Student: Which surface of the target does the binder cover?

Tutor: The target is a pyridoxamine 5'-phosphate oxidase family protein, and the binder lies across a face of beta strands and neighbouring loops. Its second helix makes most of the contacts. All structures and binding outcomes here are computational estimates, with nothing measured.

Student: The target sequence is: MTTTPMPVLEELSAAEALRLMAGVPVGRVVFTEGALPAIRPVHFVLDDGGIVFRIVGAQRLADGLHNTVVAFQTDEYQADRGDGWTVTATGHATRITDQDEIARLARQLPLPWSDRGHMFRIEPELVTGRRLTR

The starting binder is: MRRLLEEQLARVIRAQRDFARDFVDDVLPRAPTPEERAAAQFPFFRVHDLYTAIIVILRAELRRQ

A model of the two together, with the target as the first chain:
């Protein structure tokens, strides 16, 4: 029995959204810099439901980001098929300073340019996921 | 820095509202079936959800000021 699936736009649970995020390596961190929104693409991994990424910048950037509310967005979209998903999360970002944790997480992160970035963890407090299936 | 944050928040709220209005007025009428609506709504929500997130972070920063 074959059926042509109808396109369905569905809202994802936080758990399903986080699971989809685990399958892609790049997202976008959105934060406040000098009262202005700023966006940085970053490589990231999930660790116990937290979003871990490295961001290159001055110490002032790291100090300003620590313990602030940020947003994170990632997605995967097949333009030729018209299907995909998007996840947007908000939560507090905290700098990771424990050297054993940094070493462990660094092995998981793709680091194509530098190992000098500041490592941060976002604990997702609000997660919105949407999926278009065909 | 509070006044600049309030100004940026107002701008983002207006931008999100205008984006949603333009979608309803210009895009949705060309997608009359539920299938076409779902296909149009997905890219809309990718942008609209980001506006919401920006609003959330700006409001959080205002509370810190």
């Amino acid at each position: 029995m074959t059926t042509t699936p109808m396109p369905v736009l569905e809202e994802l649970s936080a758990a399903e959204a986080l699971r989809l995020m685990a399958g892609v390596p790049v997202g976008r961190v959105v934060f406040t810099e000098g009262a202005l929104p700023a966006i940085r693409p970053v490589h990231f991994v999930l660790d116990d439901g937290g979003i871990v990424f490295r961001i290159v910048g001055a110490q002032r950037l790291a100090d300003g980001l620590h313990n602030t509310v940020v947003a994170f967005q990632t997605d995967e979209y097949q333009a030729d098929r018209g299907d995909g998903w998007t996840v947007t999360a908000t939560g507090h970002a905290t700098r990771i300073t424990d050297q054993d944790e940094i070493a462990r997480l660094a092995r998981q992160l793709p680091l194509p340019w530098s190992d000098r970035g500041h490592m941060f963890r976002i604990e997702p407090e609000l997660v919105t996921g949407r999926r278009l299936t065909r | 820095m509070r006044r600049l944050l309030e100004e940026q928040l107002a701008r983002v709220i207006r931008a999100q509202r205008d984006f949603a209005r333009d979608f309803v007025d210009d895009v949705l009428p060309r997608a009359p079936t539920p299938e076409e609506r779902a296909a149009a709504q997905f890219p809309f929500f990718r942008v609209h959800d980001l506006y919401t997130a920006i609003i959330v972070i700006l409001r959080a920063e205002l509370r810190r000021q």

What happens with F42N+R64F? Binder Phe42 sits among target Leu9, Tyr77, Gly84, Trp85, Thr86 and Leu132, while binder Arg64 grazes target Thr68.

Tutor: It ranks far worse, with no reliable binding arrangement. Small, polar asparagine probably cannot replace the ring's packing, though either replacement could contribute.

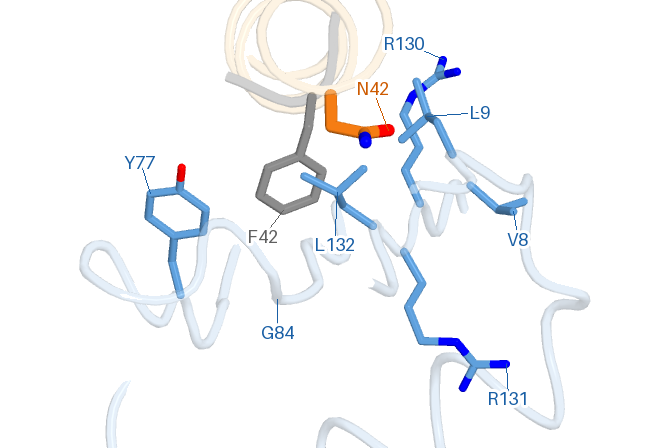
F42N overlaid on the earlier pose near target Leu9, Tyr77 and Leu132, with the old side chain gray, the new orange and target residues blue. The close-ups each come from a single predicted structure, whose polar contacts are dashed; the description keeps to bonds found in a majority of the models.

Student: And E35D+I57V? Binder Glu35 touches target Pro7, and binder Ile57 rests on target Val30, Phe31, Val69, Val70 and Ala71.

Tutor: A predicted gain makes this the best design so far. Asp35 adds target Met6, Val57 keeps its patch except Val69, and binder Arg64 settles against target Thr68. Shorter side chains may fit more closely, but their effects are not separated.

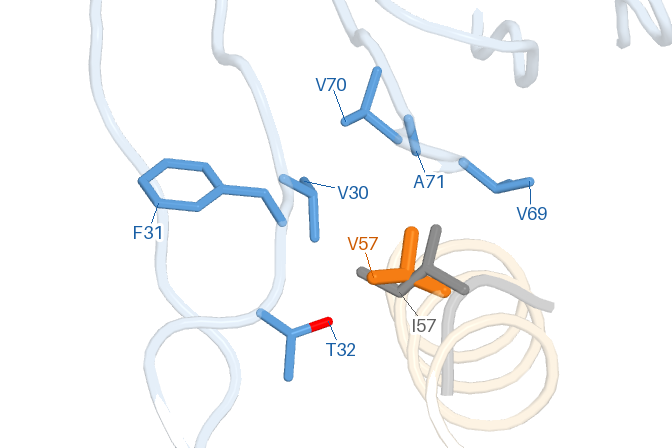
I57V beside target Val30, Phe31, Val70 and Ala71.

Student: What about V57G+R64T, at binder positions touching that hydrophobic patch and target Thr68?

Tutor: The predicted loss is large, and the pose becomes uncertain. Glycine removes the side chain and tends to destabilize helices, a plausible cause, although position 64 changes too.

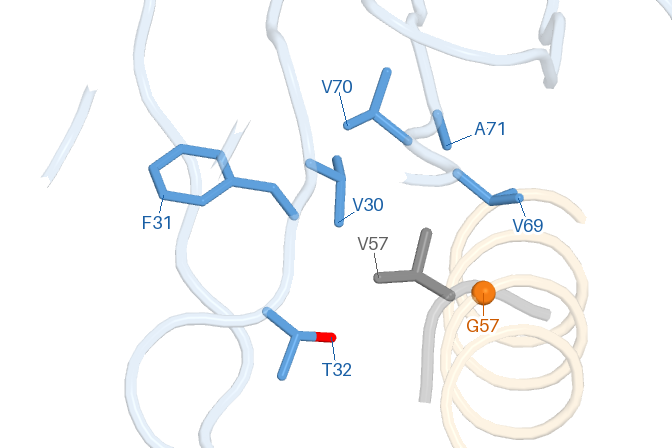
V57G beside target Val30, Phe31, Val70 and Ala71.

Student: How does F45I fare? Binder Phe45 lies against target Leu9 and Arg130.

Tutor: It ranks far better and is carried forward. Ile45 keeps those partners, while binder Asp35 gains a salt bridge to target Arg134, and binder Leu50 and Ile54 reach target Ile39 and Val30. Some other contacts lapse, but a compact hydrophobic side chain may let the whole helix seat better.

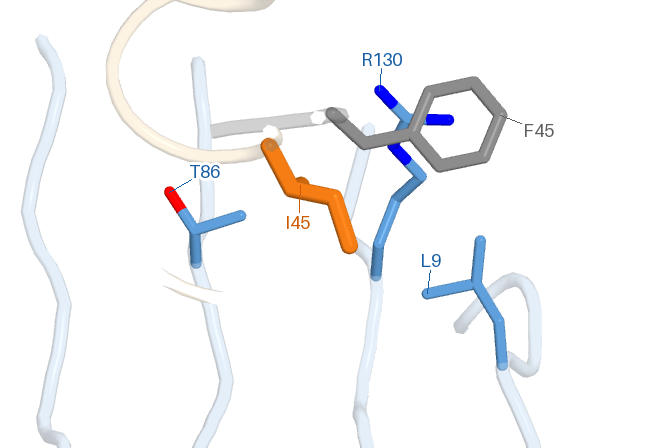
F45I near target Leu9, Thr86 and Arg130.

Student: Take D49E+A53F. Binder Asp49 forms a salt bridge with target Arg130, and binder Ala53 skims target Val30, Ala71 and Thr88.

Tutor: This ranks far worse, without a dependable pose. Phenylalanine may be too bulky so close to the strands, or longer glutamate may misplace the charge.

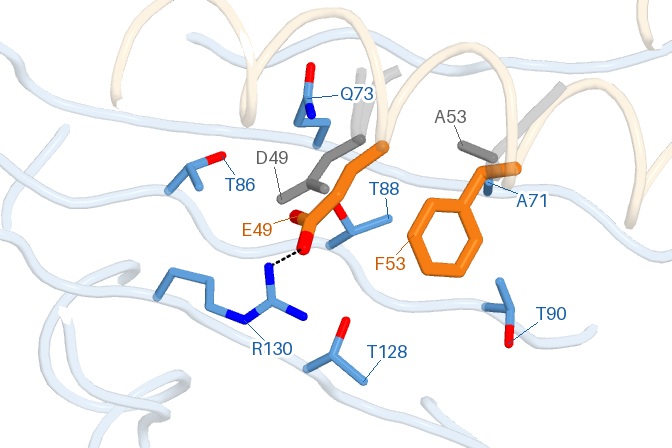
D49E+A53F near target Ala71, Thr88 and Arg130.

Student: What does A38S+Q41M do? Binder Ala38 touches target Pro7, and binder Gln41 now has no consistent partner.

Tutor: It ranks better, becoming the best design so far. Ser38 hydrogen-bonds to target Tyr77 and the Gly82 backbone, and touches Arg134. Met41 packs against target Pro7 and Leu132. A small hydroxyl and a flexible hydrophobic chain both seem suited to these surroundings, so neither gets sole credit.

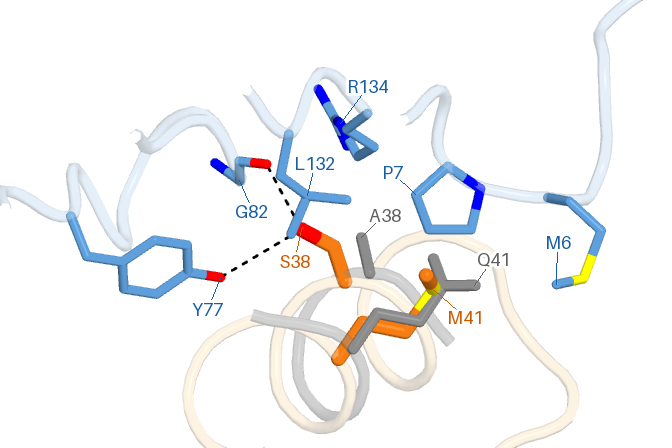
A38S+Q41M near target Pro7, Tyr77, Gly82 and Leu132.

Student: In the first helix, binder Leu5 leans on target Ala35. What about L5H?

Tutor: That is a predicted loss. His5 keeps Ala35 and hydrogen-bonds to the target's Gly34 backbone, but binder Gln8 loses target Leu36, and binder Asp35 loses packing with target Arg134. The new bond apparently does not compensate for a poorer fit.

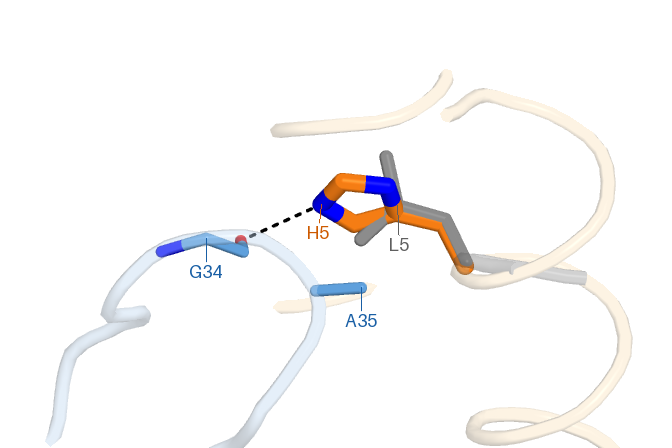
L5H beside target Gly34 and Ala35.

Student: And R46Y? Binder Arg46 has a salt bridge to target Asp75 and a backbone hydrogen bond with target Gln73, and sits near the like-charged target Arg28.

Tutor: The variant ranks far worse. Tyr46 touches all those residues and hydrogen-bonds to Arg28, but the salt bridge and backbone bond disappear. Pairing with Asp75 probably matters more than relieving the repulsion.

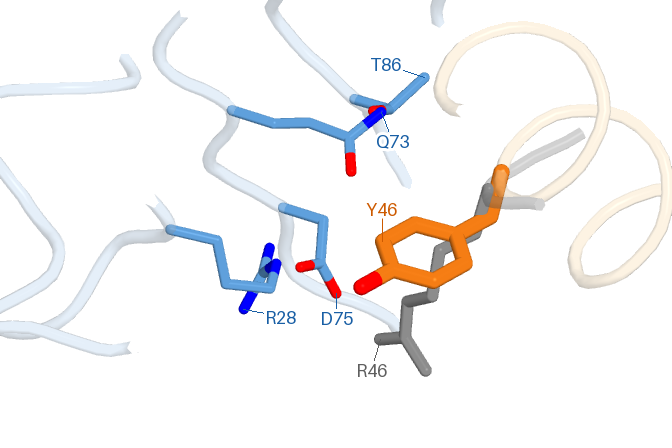
R46Y among target Arg28, Gln73 and Asp75.

Student: How about Q8L+P34R? Binder Gln8 contacts target Leu36, while binder Pro34 brushes target Thr4, Pro5, Pro7 and Arg134.

Tutor: It ranks worse. Leu8 only grazes target Leu36 and Pro37, and binder Met1 and Leu4 lose contacts with the target's Gly34–Ala35 loop. Arg34 meets target Pro5 and Arg134, bringing positive charges together. Either the loosened first helix or repulsion could be responsible.

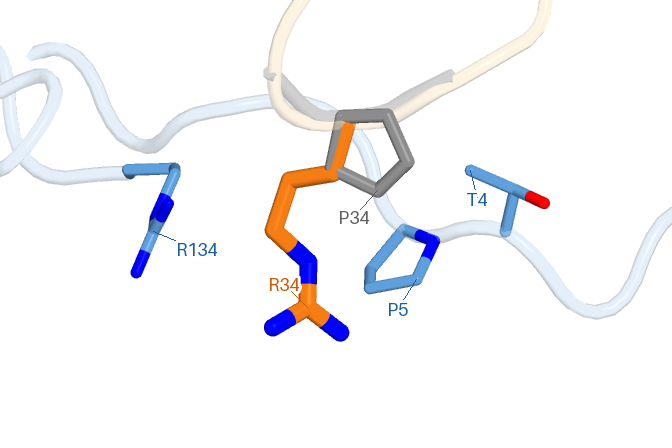
P34R near target Thr4, Pro5 and Arg134.

Student: What comes of L4G+F42N? Binder Leu4 touches target Ala35, and binder Phe42 now sits among target Asp75, Tyr77, Gly84, Trp85 and Leu132.

Tutor: A large predicted loss, with no trustworthy pose. Asn42 again accompanies a steep drop, though glycine could also weaken the first helix.

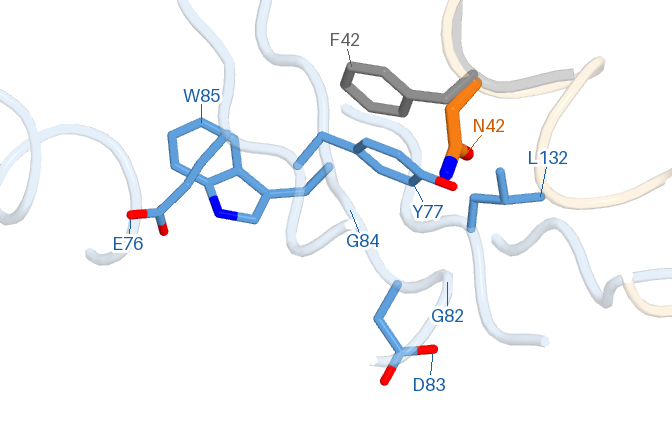
F42N overlaid on the earlier pose near target Tyr77, Gly84, Trp85 and Leu132.

Student: Consider R46K+E61L. Binder Arg46 pairs with target Asp75, and binder Glu61 rests on target Thr32.

Tutor: This one ranks worse. Lys46 preserves the salt bridge and the backbone bond with target Gln73, and Leu61 still touches Thr32. The contacts do not explain the drop or show which replacement causes it.

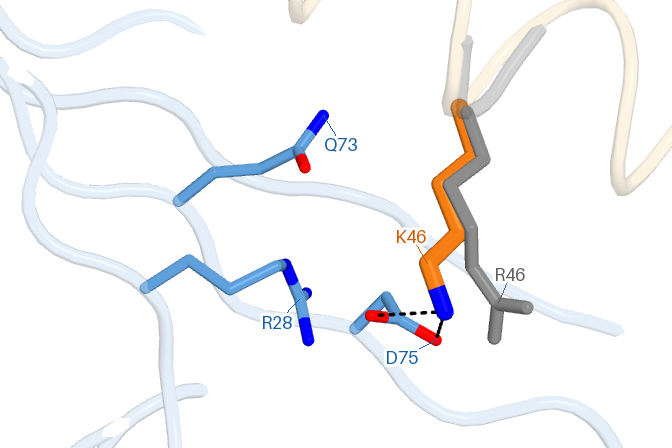
R46K among target Arg28, Gln73 and Asp75.

Student: Binder Ile45 currently contacts target Leu9 and Leu132. What does I45D give?

Tutor: The ranking is far worse. Asp45 forms a salt bridge with target Arg130 but leaves both leucines, and binder Asp35 loses its bridge to target Arg134. This position seems to need hydrophobic packing more than a charge partner.

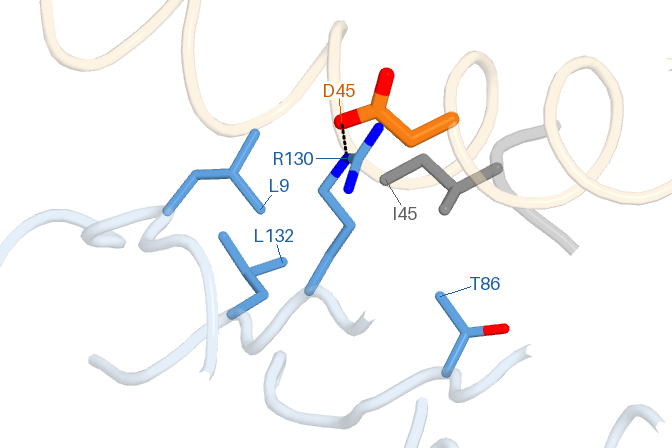
I45D near target Leu9, Arg130 and Leu132.

Student: And M41G+F42N+V56S? Binder Met41 touches target Pro7 and Leu132, binder Phe42 fills its pocket by target Tyr77, and binder Val56 skims target Thr90.

Tutor: Together they bring a large predicted loss. Gly41 scarcely reaches Leu132, and Ser56 has no lasting contact. Asn42 retains Tyr77 and Leu132 and hydrogen-bonds to the target's Gly84 backbone, but loses Asp75 and Trp85. Reduced hydrophobic packing is the likely shared cost.

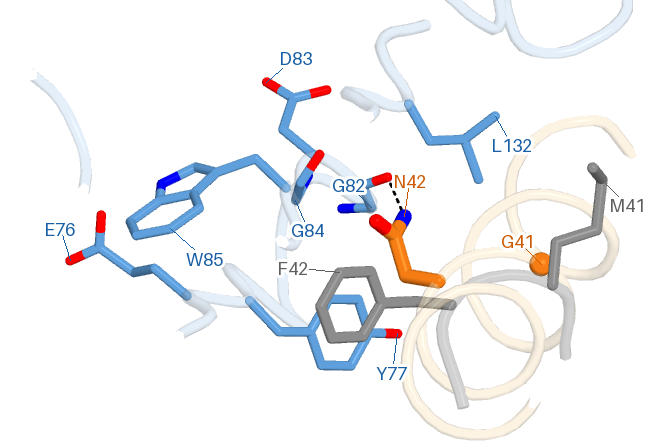
F42N and M41G near target Tyr77, Gly84, Trp85 and Leu132.

Student: What about F42Q+I45V, changing the binder's ring in that pocket and its isoleucine against target Leu9 and Leu132?

Tutor: It ranks far worse, and its placement is unreliable. Polar glutamine and smaller valine probably thin the packing around target Leu132, in unknown shares.

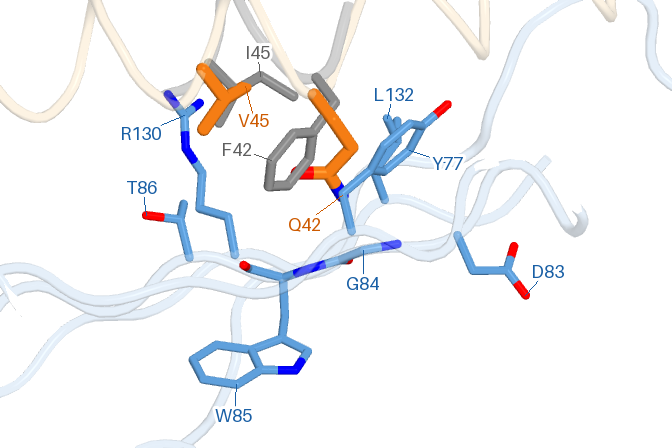
F42Q+I45V overlaid on the earlier pose near target Tyr77, Trp85 and Leu132.

Student: How does F42I do alone, where the binder's ring touches target Asp75, Tyr77, Gly84, Trp85 and Leu132?

Tutor: The predicted loss is large. Ile42 reaches only target Tyr77, Gly82 and Leu132, and binder Arg46 and Leu50 lose their contacts with target Gln73. Hydrophobicity alone seems insufficient, perhaps because a short, branched chain cannot reach as deep.

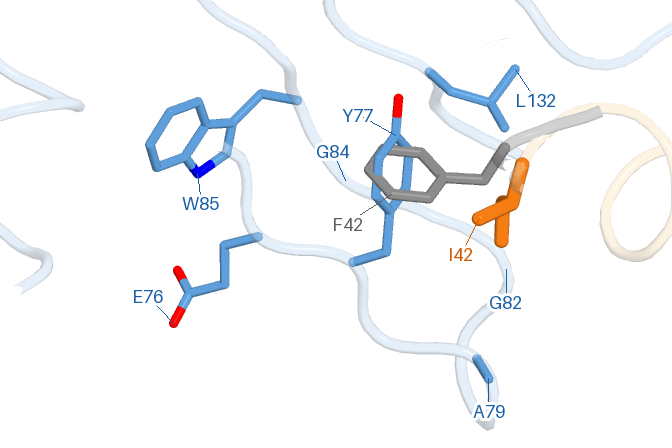
F42I near target Tyr77, Gly82, Trp85 and Leu132.

Student: Take D35E+F42W+E61Y. Binder Asp35 pairs with target Arg134, binder Phe42 occupies the same pocket, and binder Glu61 touches target Thr32.

Tutor: This ranks far worse. Trp42 keeps the pocket contacts and adds target Glu76, but Glu35 loses the salt bridge. Tyr61 extends to target Gly34 and Ala35, while binder Met1 and Leu4 lose that loop, suggesting displacement. Tryptophan's own effect remains unclear.

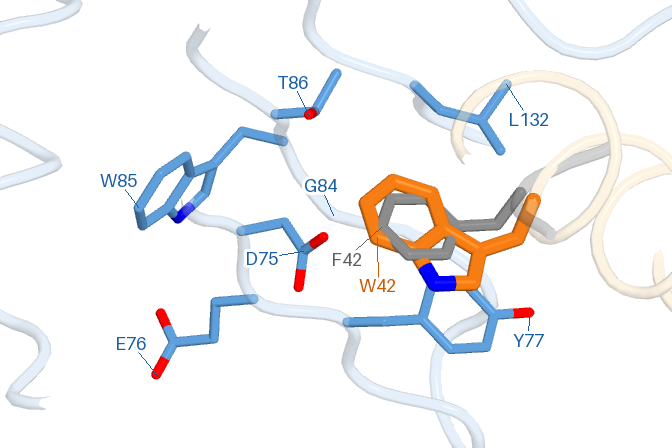
F42W among target Asp75, Glu76, Tyr77, Trp85 and Leu132.

Student: And F42M, replacing the binder ring between target Tyr77, Trp85 and Leu132?

Tutor: It ranks worse, though by less than isoleucine. Met42 keeps those partners and target Gly84 but loses target Asp75, and binder Met41 leaves target Pro7. A long, flexible chain may imitate the flat ring only partly.

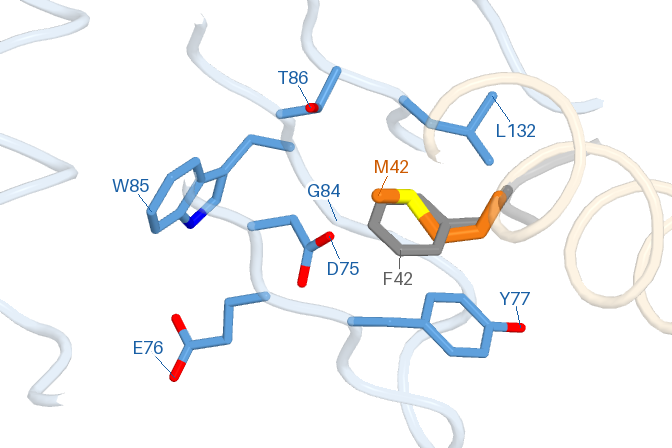
F42M near target Asp75, Tyr77, Gly84, Trp85 and Leu132.

Student: What happens with P32T+P34D+P43H? Binder Pro32 and Pro43 have no stable target contacts, and binder Pro34 brushes target Thr4, Pro5, Pro7 and Arg134.

Tutor: A predicted gain, and these replacements are kept. Asp34 hydrogen-bonds to target Thr4 and lies against target Arg134, where negative charge plausibly helps. Binder Thr32 and His43 still lack steady partners, but removing a proline within the helix could improve its shape. Binder Phe42 and Ile45 add target Glu76 and Thr86, respectively. The credit cannot be divided.

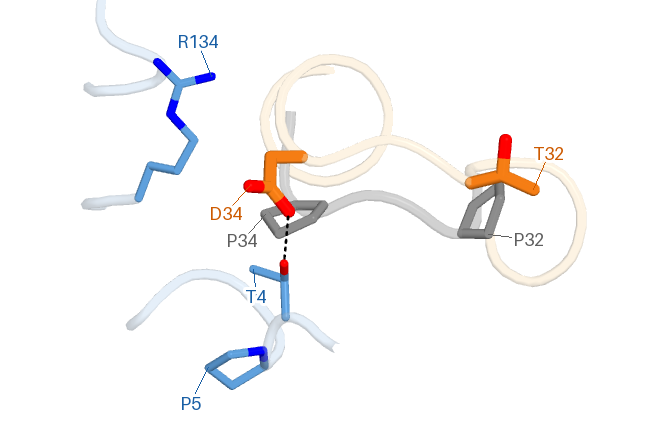
P34D and P32T near target Thr4, Pro5 and Arg134.

Student: How about E61M, where binder Glu61 rests on target Thr32?

Tutor: The ranking is essentially unchanged, so Glu61 stays. Met61 touches the same threonine, suggesting that the negative charge contributes little here.

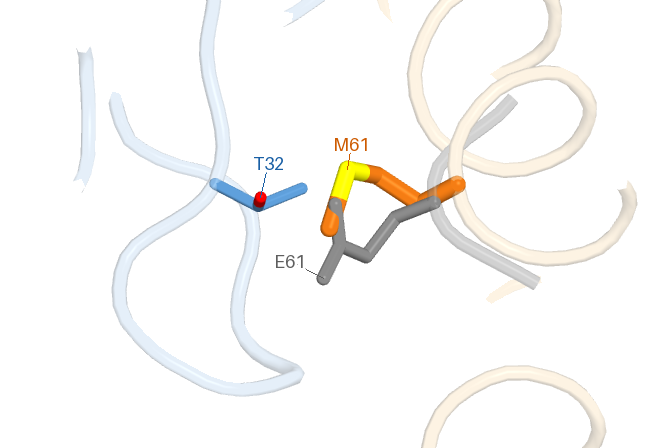
E61M beside target Thr32.

Student: Which design comes out on top?

Tutor: The one carrying P32T+P34D+E35D+A38S+Q41M+P43H+F45I+I57V. It ranks far better than the start, with a confidently predicted interface.

Its sequence is: MRRLLEEQLARVIRAQRDFARDFVDDVLPRATTDDERSAAMFHFIRVHDLYTAIIVVLRAELRRQ

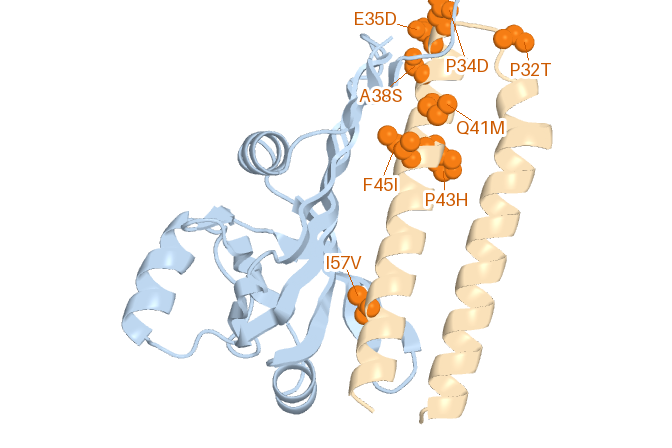
The whole final complex, with the target pale blue, the binder pale orange and side chains that differ from the start as orange spheres.

Student: So what does this target want from a binder?

Tutor: The predictions favor a helix with closely fitted hydrophobic side chains. Binder position 42 prefers phenylalanine against target Tyr77, Trp85 and Leu132. Binder position 45 prefers isoleucine by target Leu9, over both phenylalanine and aspartate. The binder's Met41 extends that packing, its Leu50, Ile54 and Val57 cover the strands around target Ile39, Val30 and Ala71, and its Leu5 suits target Ala35.

Around this core, the favored design pairs binder Arg46 with target Asp75, binder Asp49 with target Arg130, and binder Asp35 with target Arg134. The binder's Asp34 and Ser38 offer short polar groups nearby, although their support comes from combined replacements. Binder position 61 tolerates methionine.

The predictions argue against losing the ring at binder position 42 or the positive charge at 46, and against trading hydrophobic packing for a new hydrogen bond or salt bridge. Less certainly, since other replacements accompany them, they also disfavor glycine at contacting helix positions, bulk at binder position 53 and a positive charge beside target Arg134.